Scientist: The target is isochorismate-pyruvate lyase from unclassified Caldilineaceae.

Target sequence: MPDPQNCKSLGEVRSEIDRLDRSLIAAISQRQEYVYAAAGFKRNEEQVHARERQRSMLAARRQWAEAEGVDPDLIESLFRKLVDHFIRAEMSVFSAKNSADQGDASSPTTTRAVAGGRSKSVDS

Starting minibinder: GLSPEEILEILRGLSPEDKIRVAEILFEIADDMEENGPNATSEEYLRLIDDGRWLAYELAEDAIAEAAQ

Predicted starting complex, target first:
Amino acid sequence: MPDPQNCKSLGEVRSEIDRLDRSLIAAISQRQEYVYAAAGFKRNEEQVHARERQRSMLAARRQWAEAEGVDPDLIESLFRKLVDHFIRAEMSVFSAKNSADQGDASSPTTTRAVAGGRSKSVDS
Amino acid sequence: GLSPEEILEILRGLSPEDKIRVAEILFEIADDMEENGPNATSEEYLRLIDDGRWLAYELAEDAIAEAAQ
């Protein structure tokens, strides 16, 4: 098991930090995949207590933070930012797709070239 | 008035596109309230910010899941 006290140089310490940071980023990505999968199941569940479930989820992360010796306020803040960021990113993708359908700005180049240029003269 | 949960149920009838537009507006309002709101920490004010973000999140998640069906 890696141990900071076994590192022989600052470079080795930095390498281990980089490795942990890459693992954290990978875990965030995988977490998001499961969040998307959960959304399918939520449509089949009663939503009466959704706020209580959110609070319970954040309370669990705070408890885990305490167990690891990390500030629970920091960890709660990180998870709130993470959740907000990803849903807003997904909203932006959704909106960009809808805007492309309305404004033609992002339409497939072949379709836009044919339709807009009207290769028969009028679509160009 | 209405709880955030009751508002969510009313809004479930919207199209995915309209749900996303409402969620965008709700996030913008919550962000503005947090950044430009009164300096005093009113429990009601903070609650409104939190409720708005939760509603925006749930609406957006519902729309994205619905569109993926």

All structures and binding outcomes here are computed predictions, and none has been measured.

The first variant is D31R/D62L. Binder D31 forms a salt bridge with target R88, while D62 has no consistent partner. Is the prediction stronger binding, weaker binding or no change?

Colleague: Weaker, so the starting design remains the current lead. The variant cannot be placed reliably on the target. Arginine facing target R88 probably turns attraction into repulsion, though D62L may contribute.

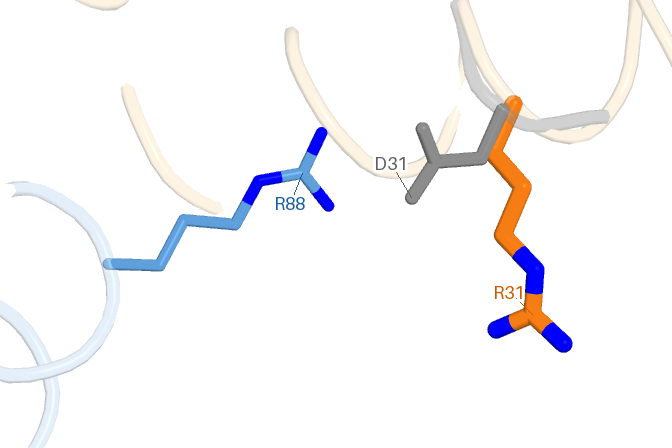
D31R overlaid on the earlier pose near target R88, with the old side chain gray, the new one orange and target residues blue. The close-ups each come from a single predicted structure, whose polar contacts are dashed; the description keeps to bonds found in a majority of the models.

Scientist: In F27E/R53Y, binder F27 rests against target I87, R88 and M91, and binder R53 sits near the like-charged R88. Does predicted binding drop?

Colleague: Yes, sharply, and no dependable pose emerges. Putting a charge against that largely nonpolar patch may outweigh any relief from removing the binder's arginine.

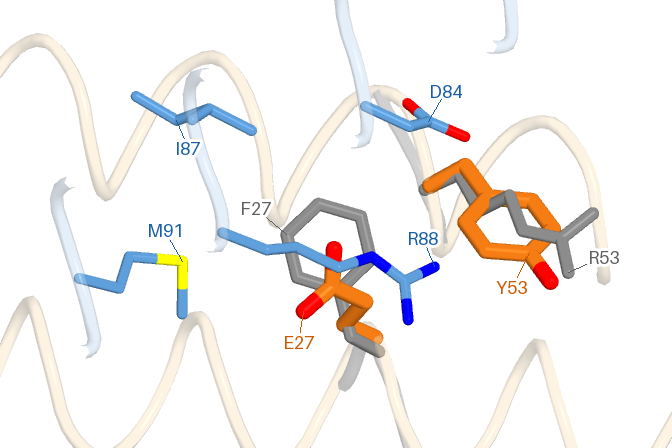
F27E/R53Y overlaid on the earlier pose, with target D84, I87, R88 and M91.

Scientist: Rate I20F/E66K: helps, hurts or neutral? Binder I20 touches target M91 and F94, while binder E66 makes no regular contact.

Colleague: It hurts predicted binding, and the placement becomes uncertain. Phenylalanine may be too bulky there, or the lysine may be unwelcome on an arginine-rich target.

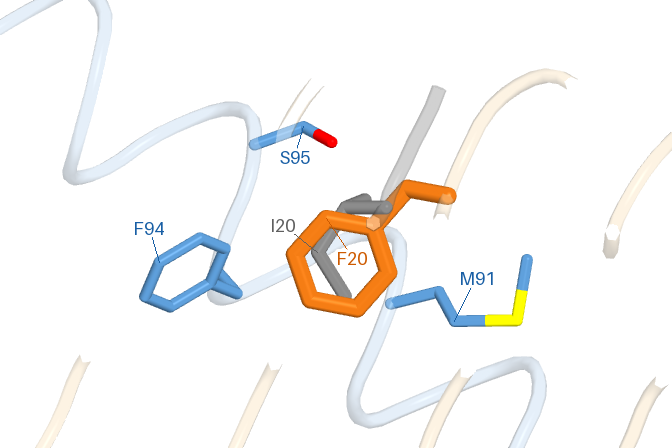
I20F beside target M91, F94 and S95.

Scientist: Binder A65 grazes target A39 and R43, and binder Q69 just reaches that arginine. Suppose I claim A65W/Q69N beats the current lead. Do you agree?

Colleague: I agree; it is predicted to bind far better and becomes the current lead. The binder shifts, laying W65 against target Y36, A39, G40 and R43, while binder N69 hydrogen-bonds to Y36. Binder E5 and D50 also gain hydrogen bonds with target R51. The target's small alanine and glycine plausibly leave room for a broad ring, although either substitution could contribute.

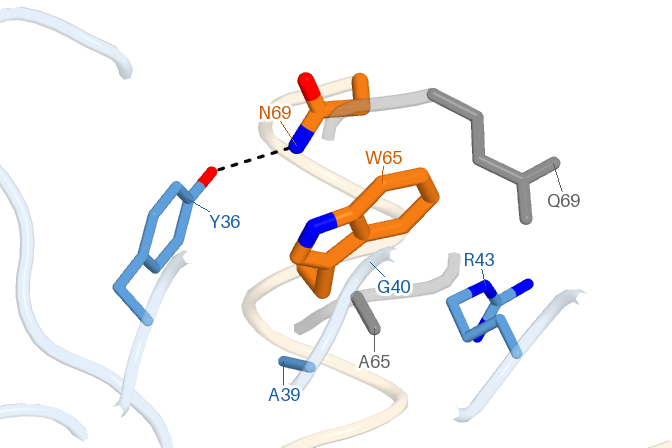
A65W/Q69N with target Y36, A39, G40 and R43.

Scientist: I only have budget for improvements. Does D62A/W65A qualify? Binder D62 now pairs with target R43, and binder W65 covers the patch beside it.

Colleague: It doesn't; predicted binding falls steeply. The pose moves, the salt bridge disappears, and binder A65 reaches only target R43. Losing both ring coverage and a charge pair is the likely cost.

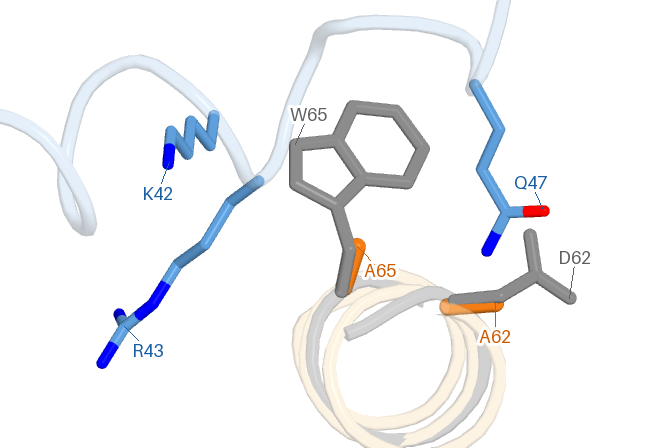
D62A/W65A with target K42, R43 and Q47, the old binder overlaid on the new pose.

Scientist: Binder D32 has no lasting target contact. Would you sort D32E as stronger, weaker or unchanged?

Colleague: Weaker, by prediction. E32 finds no partner either, yet binder D50 loses its hydrogen bond and salt bridge to target R51. The contacts don't explain that indirect effect.

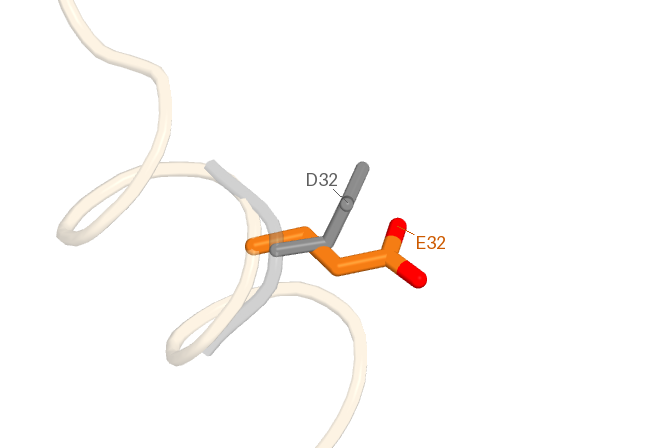
D32E, with no target residue close enough to draw.

Scientist: Judge E58D, where binder E58 forms a salt bridge with target K42. Does binding drop?

Colleague: Yes, the predicted drop is large. D58 only brushes target A50, and in the shifted pose binder E5 leaves target R51. Aspartate keeps the charge but is probably too short to reach the lysine.

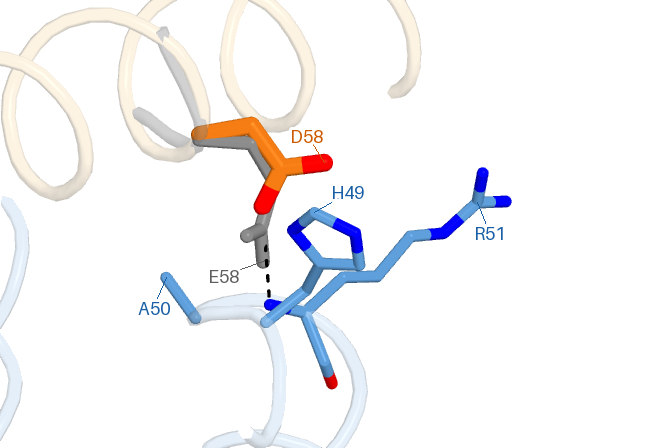
E58D with target H49, A50 and R51, the old binder overlaid on the new pose.

Scientist: How do you rate D50E/A67E? Binder D50 pairs with target R51 and R80 and hydrogen-bonds to R51 through its backbone. Binder A67 skims target F94.

Colleague: It hurts modelled binding. Binder E67 settles against F94, but E50 keeps only the R80 bridge, and bridges to target R55 and K42 vanish elsewhere. The longer acid at 50 may disturb this network, though its effect isn't isolated.

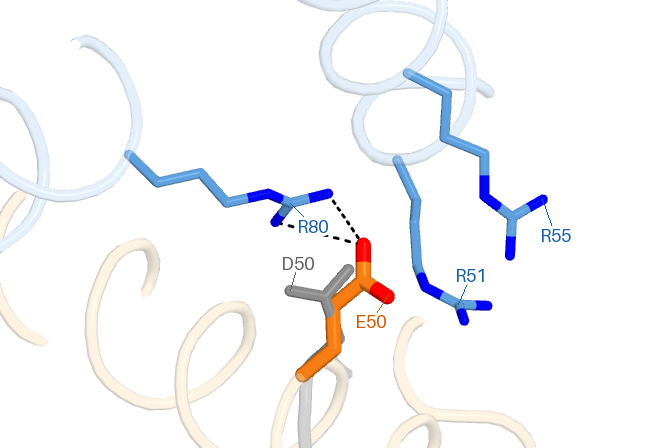
D50E among target R51, R55 and R80.

Scientist: Binder W54 lies against target A50, R51 and Q54, with binder A67 again grazing target F94. My claim is that W54D/A67N binds better. Agree?

Colleague: I disagree; it is expected to bind worse. The binder repositions, pairing D54 with target R80 and resting N67 on target F94. These gains apparently cannot replace the ring's broad packing.

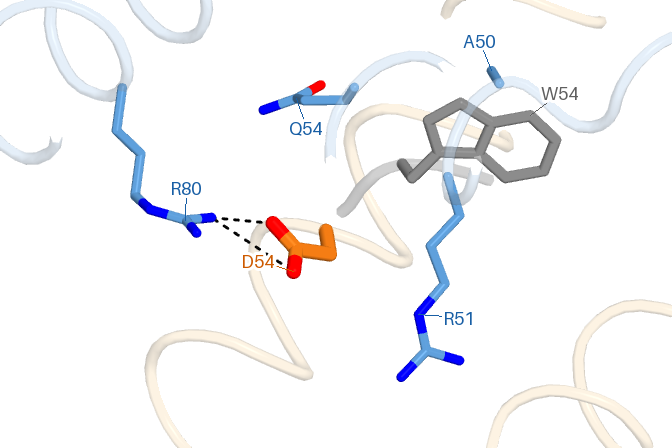
W54D with target A50, R51, Q54 and R80.

Scientist: Does E61Q/W65A earn a place in my budget? Binder E61 touches target A39 and pairs with K42, while binder W65 spans target Y36, A39, G40 and R43.

Colleague: No, computed binding goes far down. Binder Q61 touches target I87 with no salt bridge, and A65 scarcely reaches R43. Both variants removing this tryptophan fare badly, suggesting it matters, but each also removes an acid.

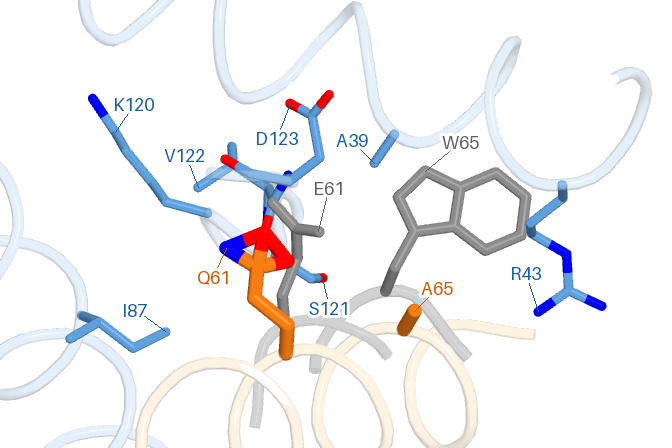
E61Q/W65A with target A39, R43, I87 and K120 through D123.

Scientist: Binder E5 lies against target R51 and hydrogen-bonds to its backbone. Is E5D stronger, weaker or unchanged?

Colleague: Stronger in the predictions, so it joins the current lead. D5 nestles against target V48, H49 and R51 and hydrogen-bonds to the backbone of both A50 and R51. The shorter side chain probably positions its carboxylate well for the exposed amides where that target helix begins.

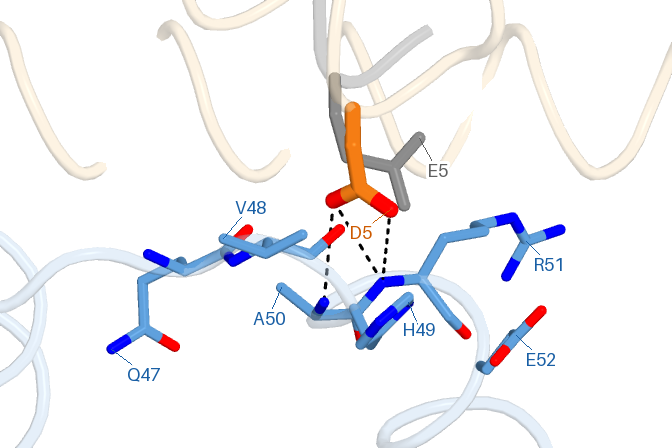
E5D beside target Q47 through E52.

Scientist: Binder A60 sits against target I87 and M91. Does binding fall with A60D?

Colleague: Yes, predicted binding falls heavily, with no trustworthy pose. Burying a charge against those nonpolar side chains likely strips away its water without compensation.

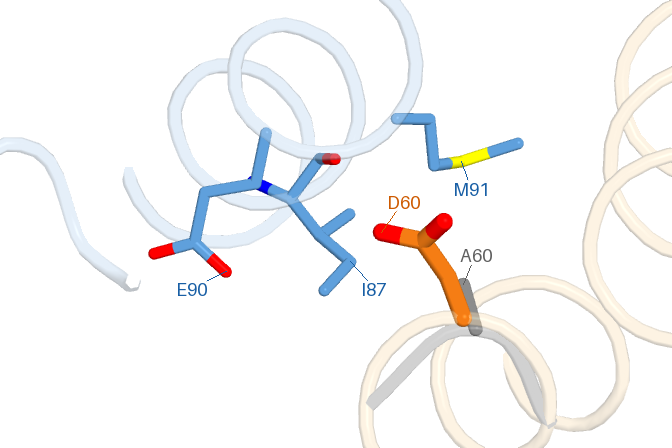
A60D overlaid on the earlier pose, with target I87, E90 and M91.

Scientist: Does F27D/Y57D help, hurt or do neither? Binder F27 covers target I87, R88 and M91, and binder Y57 meets target V83 and I87.

Colleague: It hurts badly in the predictions, and the binder has no clear placement. Trading both rings for acids presumably dismantles the hydrophobic packing along this target helix.

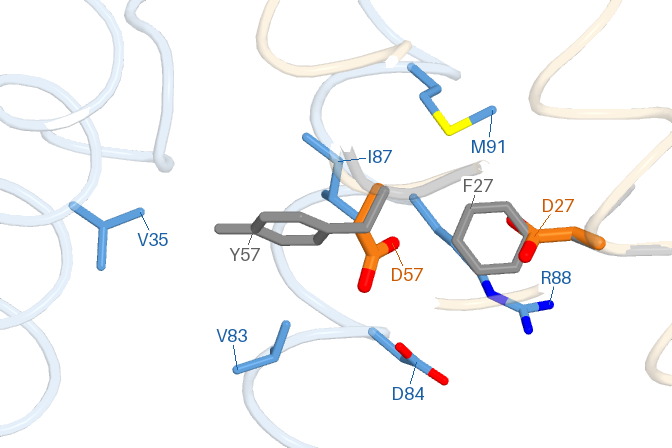
F27D/Y57D overlaid on the earlier pose, with target V83, D84, I87, R88 and M91.

Scientist: Binder P4 lightly touches target R51, and binder E61 contacts target A39 and pairs with K42. Would you agree that P4D/E61Q improves on the current lead?

Colleague: No, it is predicted to bind far worse, without a reliable pose. Losing the charge facing target K42 is again a plausible cause, though replacing the proline could also matter.

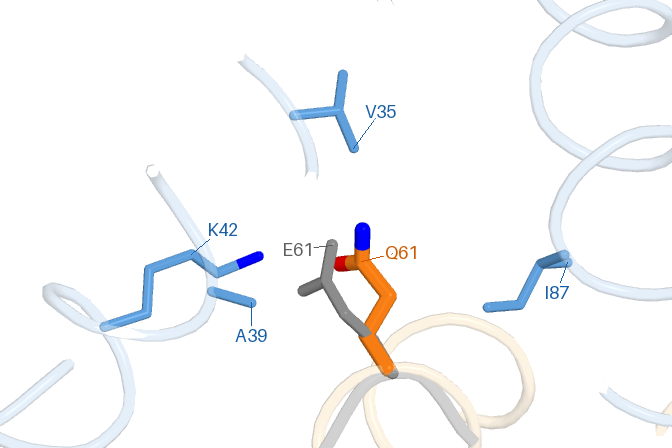
E61Q overlaid on the earlier pose, with target V35, A39, K42 and I87.

Scientist: Is F27L/R47E worth funding as an improvement? Binder F27 still touches target I87, R88 and M91, while binder R47 lies near the like-charged target R55.

Colleague: It is; predicted binding rises, and both substitutions enter the current lead. L27 keeps the R88 and M91 contacts, E47 has no fixed partner, and binder Y57 gains packing and a hydrogen bond with target D84. Relieved repulsion, a better fit for leucine, or both could explain it.

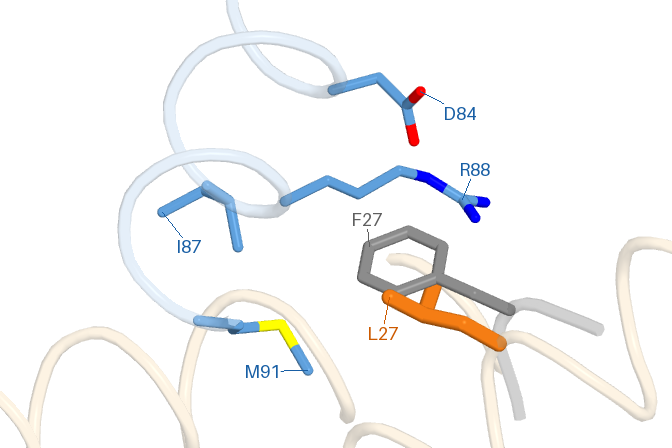
F27L with target D84, I87, R88 and M91.

Scientist: Binder E61 now pairs with target K42 and touches I87. Which bin takes E61K: stronger, weaker or unchanged?

Colleague: Much weaker, as modelled. K61 turns to the target's tail, touching S121 and V122 and pairing with D123. Binder E58 also loses target K42, and binder W65 loses target Y36. The tail contacts seem a poor exchange for the acids' grip on K42.

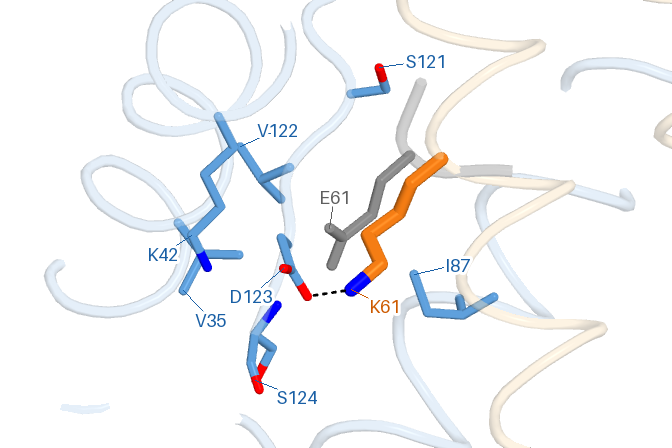
E61K with target V35, K42, I87 and S121 through S124.

Scientist: Judge E9D/D50N. Binder E9 just brushes target Q47, and binder D50 bridges target R51 and R80. Does binding decline?

Colleague: Yes, the expected decline is large. Binder D9 remains marginal, while N50 touches R80 but forms neither bridge. Binder D51 also loses its bridge to target R55. The missing charge at 50 is the likelier culprit.

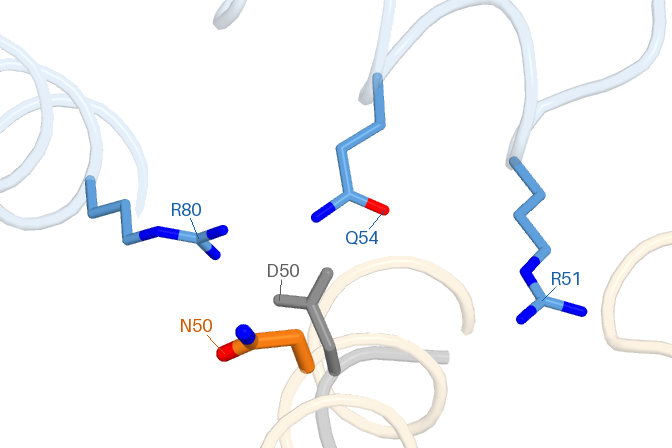
D50N with target R51, Q54 and R80.

Scientist: Rate L27H, given that binder L27 rests on target R88 and M91.

Colleague: It greatly hurts predicted binding. H27 touches the same residues, but binder Y57 loses its hold on target D84. Histidine may be too polar here, consistent with the variants that put acids at this position.

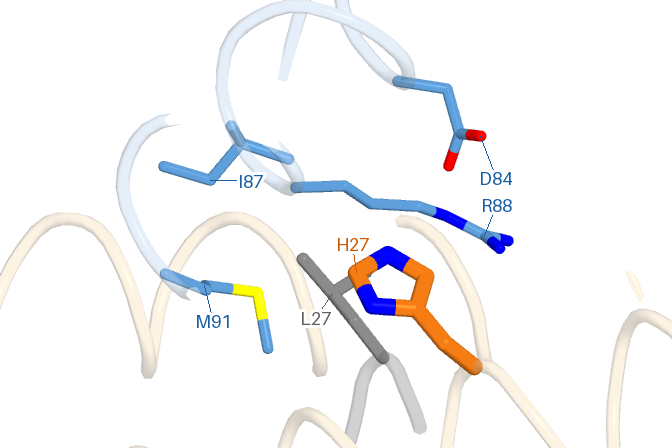
L27H with target D84, I87, R88 and M91.

Scientist: Which design is best overall?

Colleague: The one carrying E5D/F27L/R47E/A65W/Q69N, predicted to bind far better than the start, with a confidently modelled interface.

Its sequence is: GLSPDEILEILRGLSPEDKIRVAEILLEIADDMEENGPNATSEEYLELIDDGRWLAYELAEDAIWEAAN

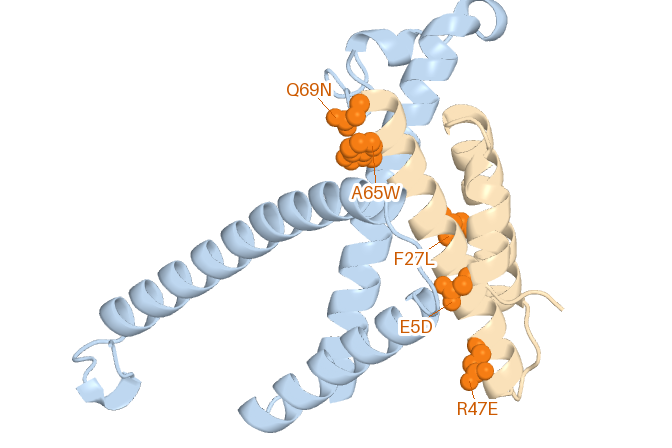
The final complex, with the target pale blue, the binder pale orange and side chains that differ from the start as orange spheres.

Scientist: What does this target want from a binder?

Colleague: The predictions favor nonpolar packing along target V83, I87, M91 and F94, supplied by binder I20, L27, Y57 and a small A60. They also favor broad rings: binder W54 beside target A50, R51 and Q54, and binder W65 over target A39 and G40, with binder N69 hydrogen-bonding to target Y36.

Around that packing, they favor acids of suitable length. Binder D5 meets the backbone of target A50 and R51, binder D50 bridges target R51 and R80, and binder D31 pairs with target R88. The longer binder E58 and E61 reach target K42, and binder D62 pairs with target R43.

They argue against polar replacements at binder 27 or 60, shortening E58, and neutralizing or reversing the paired acids. Preferences seen only in double substitutions remain less certain.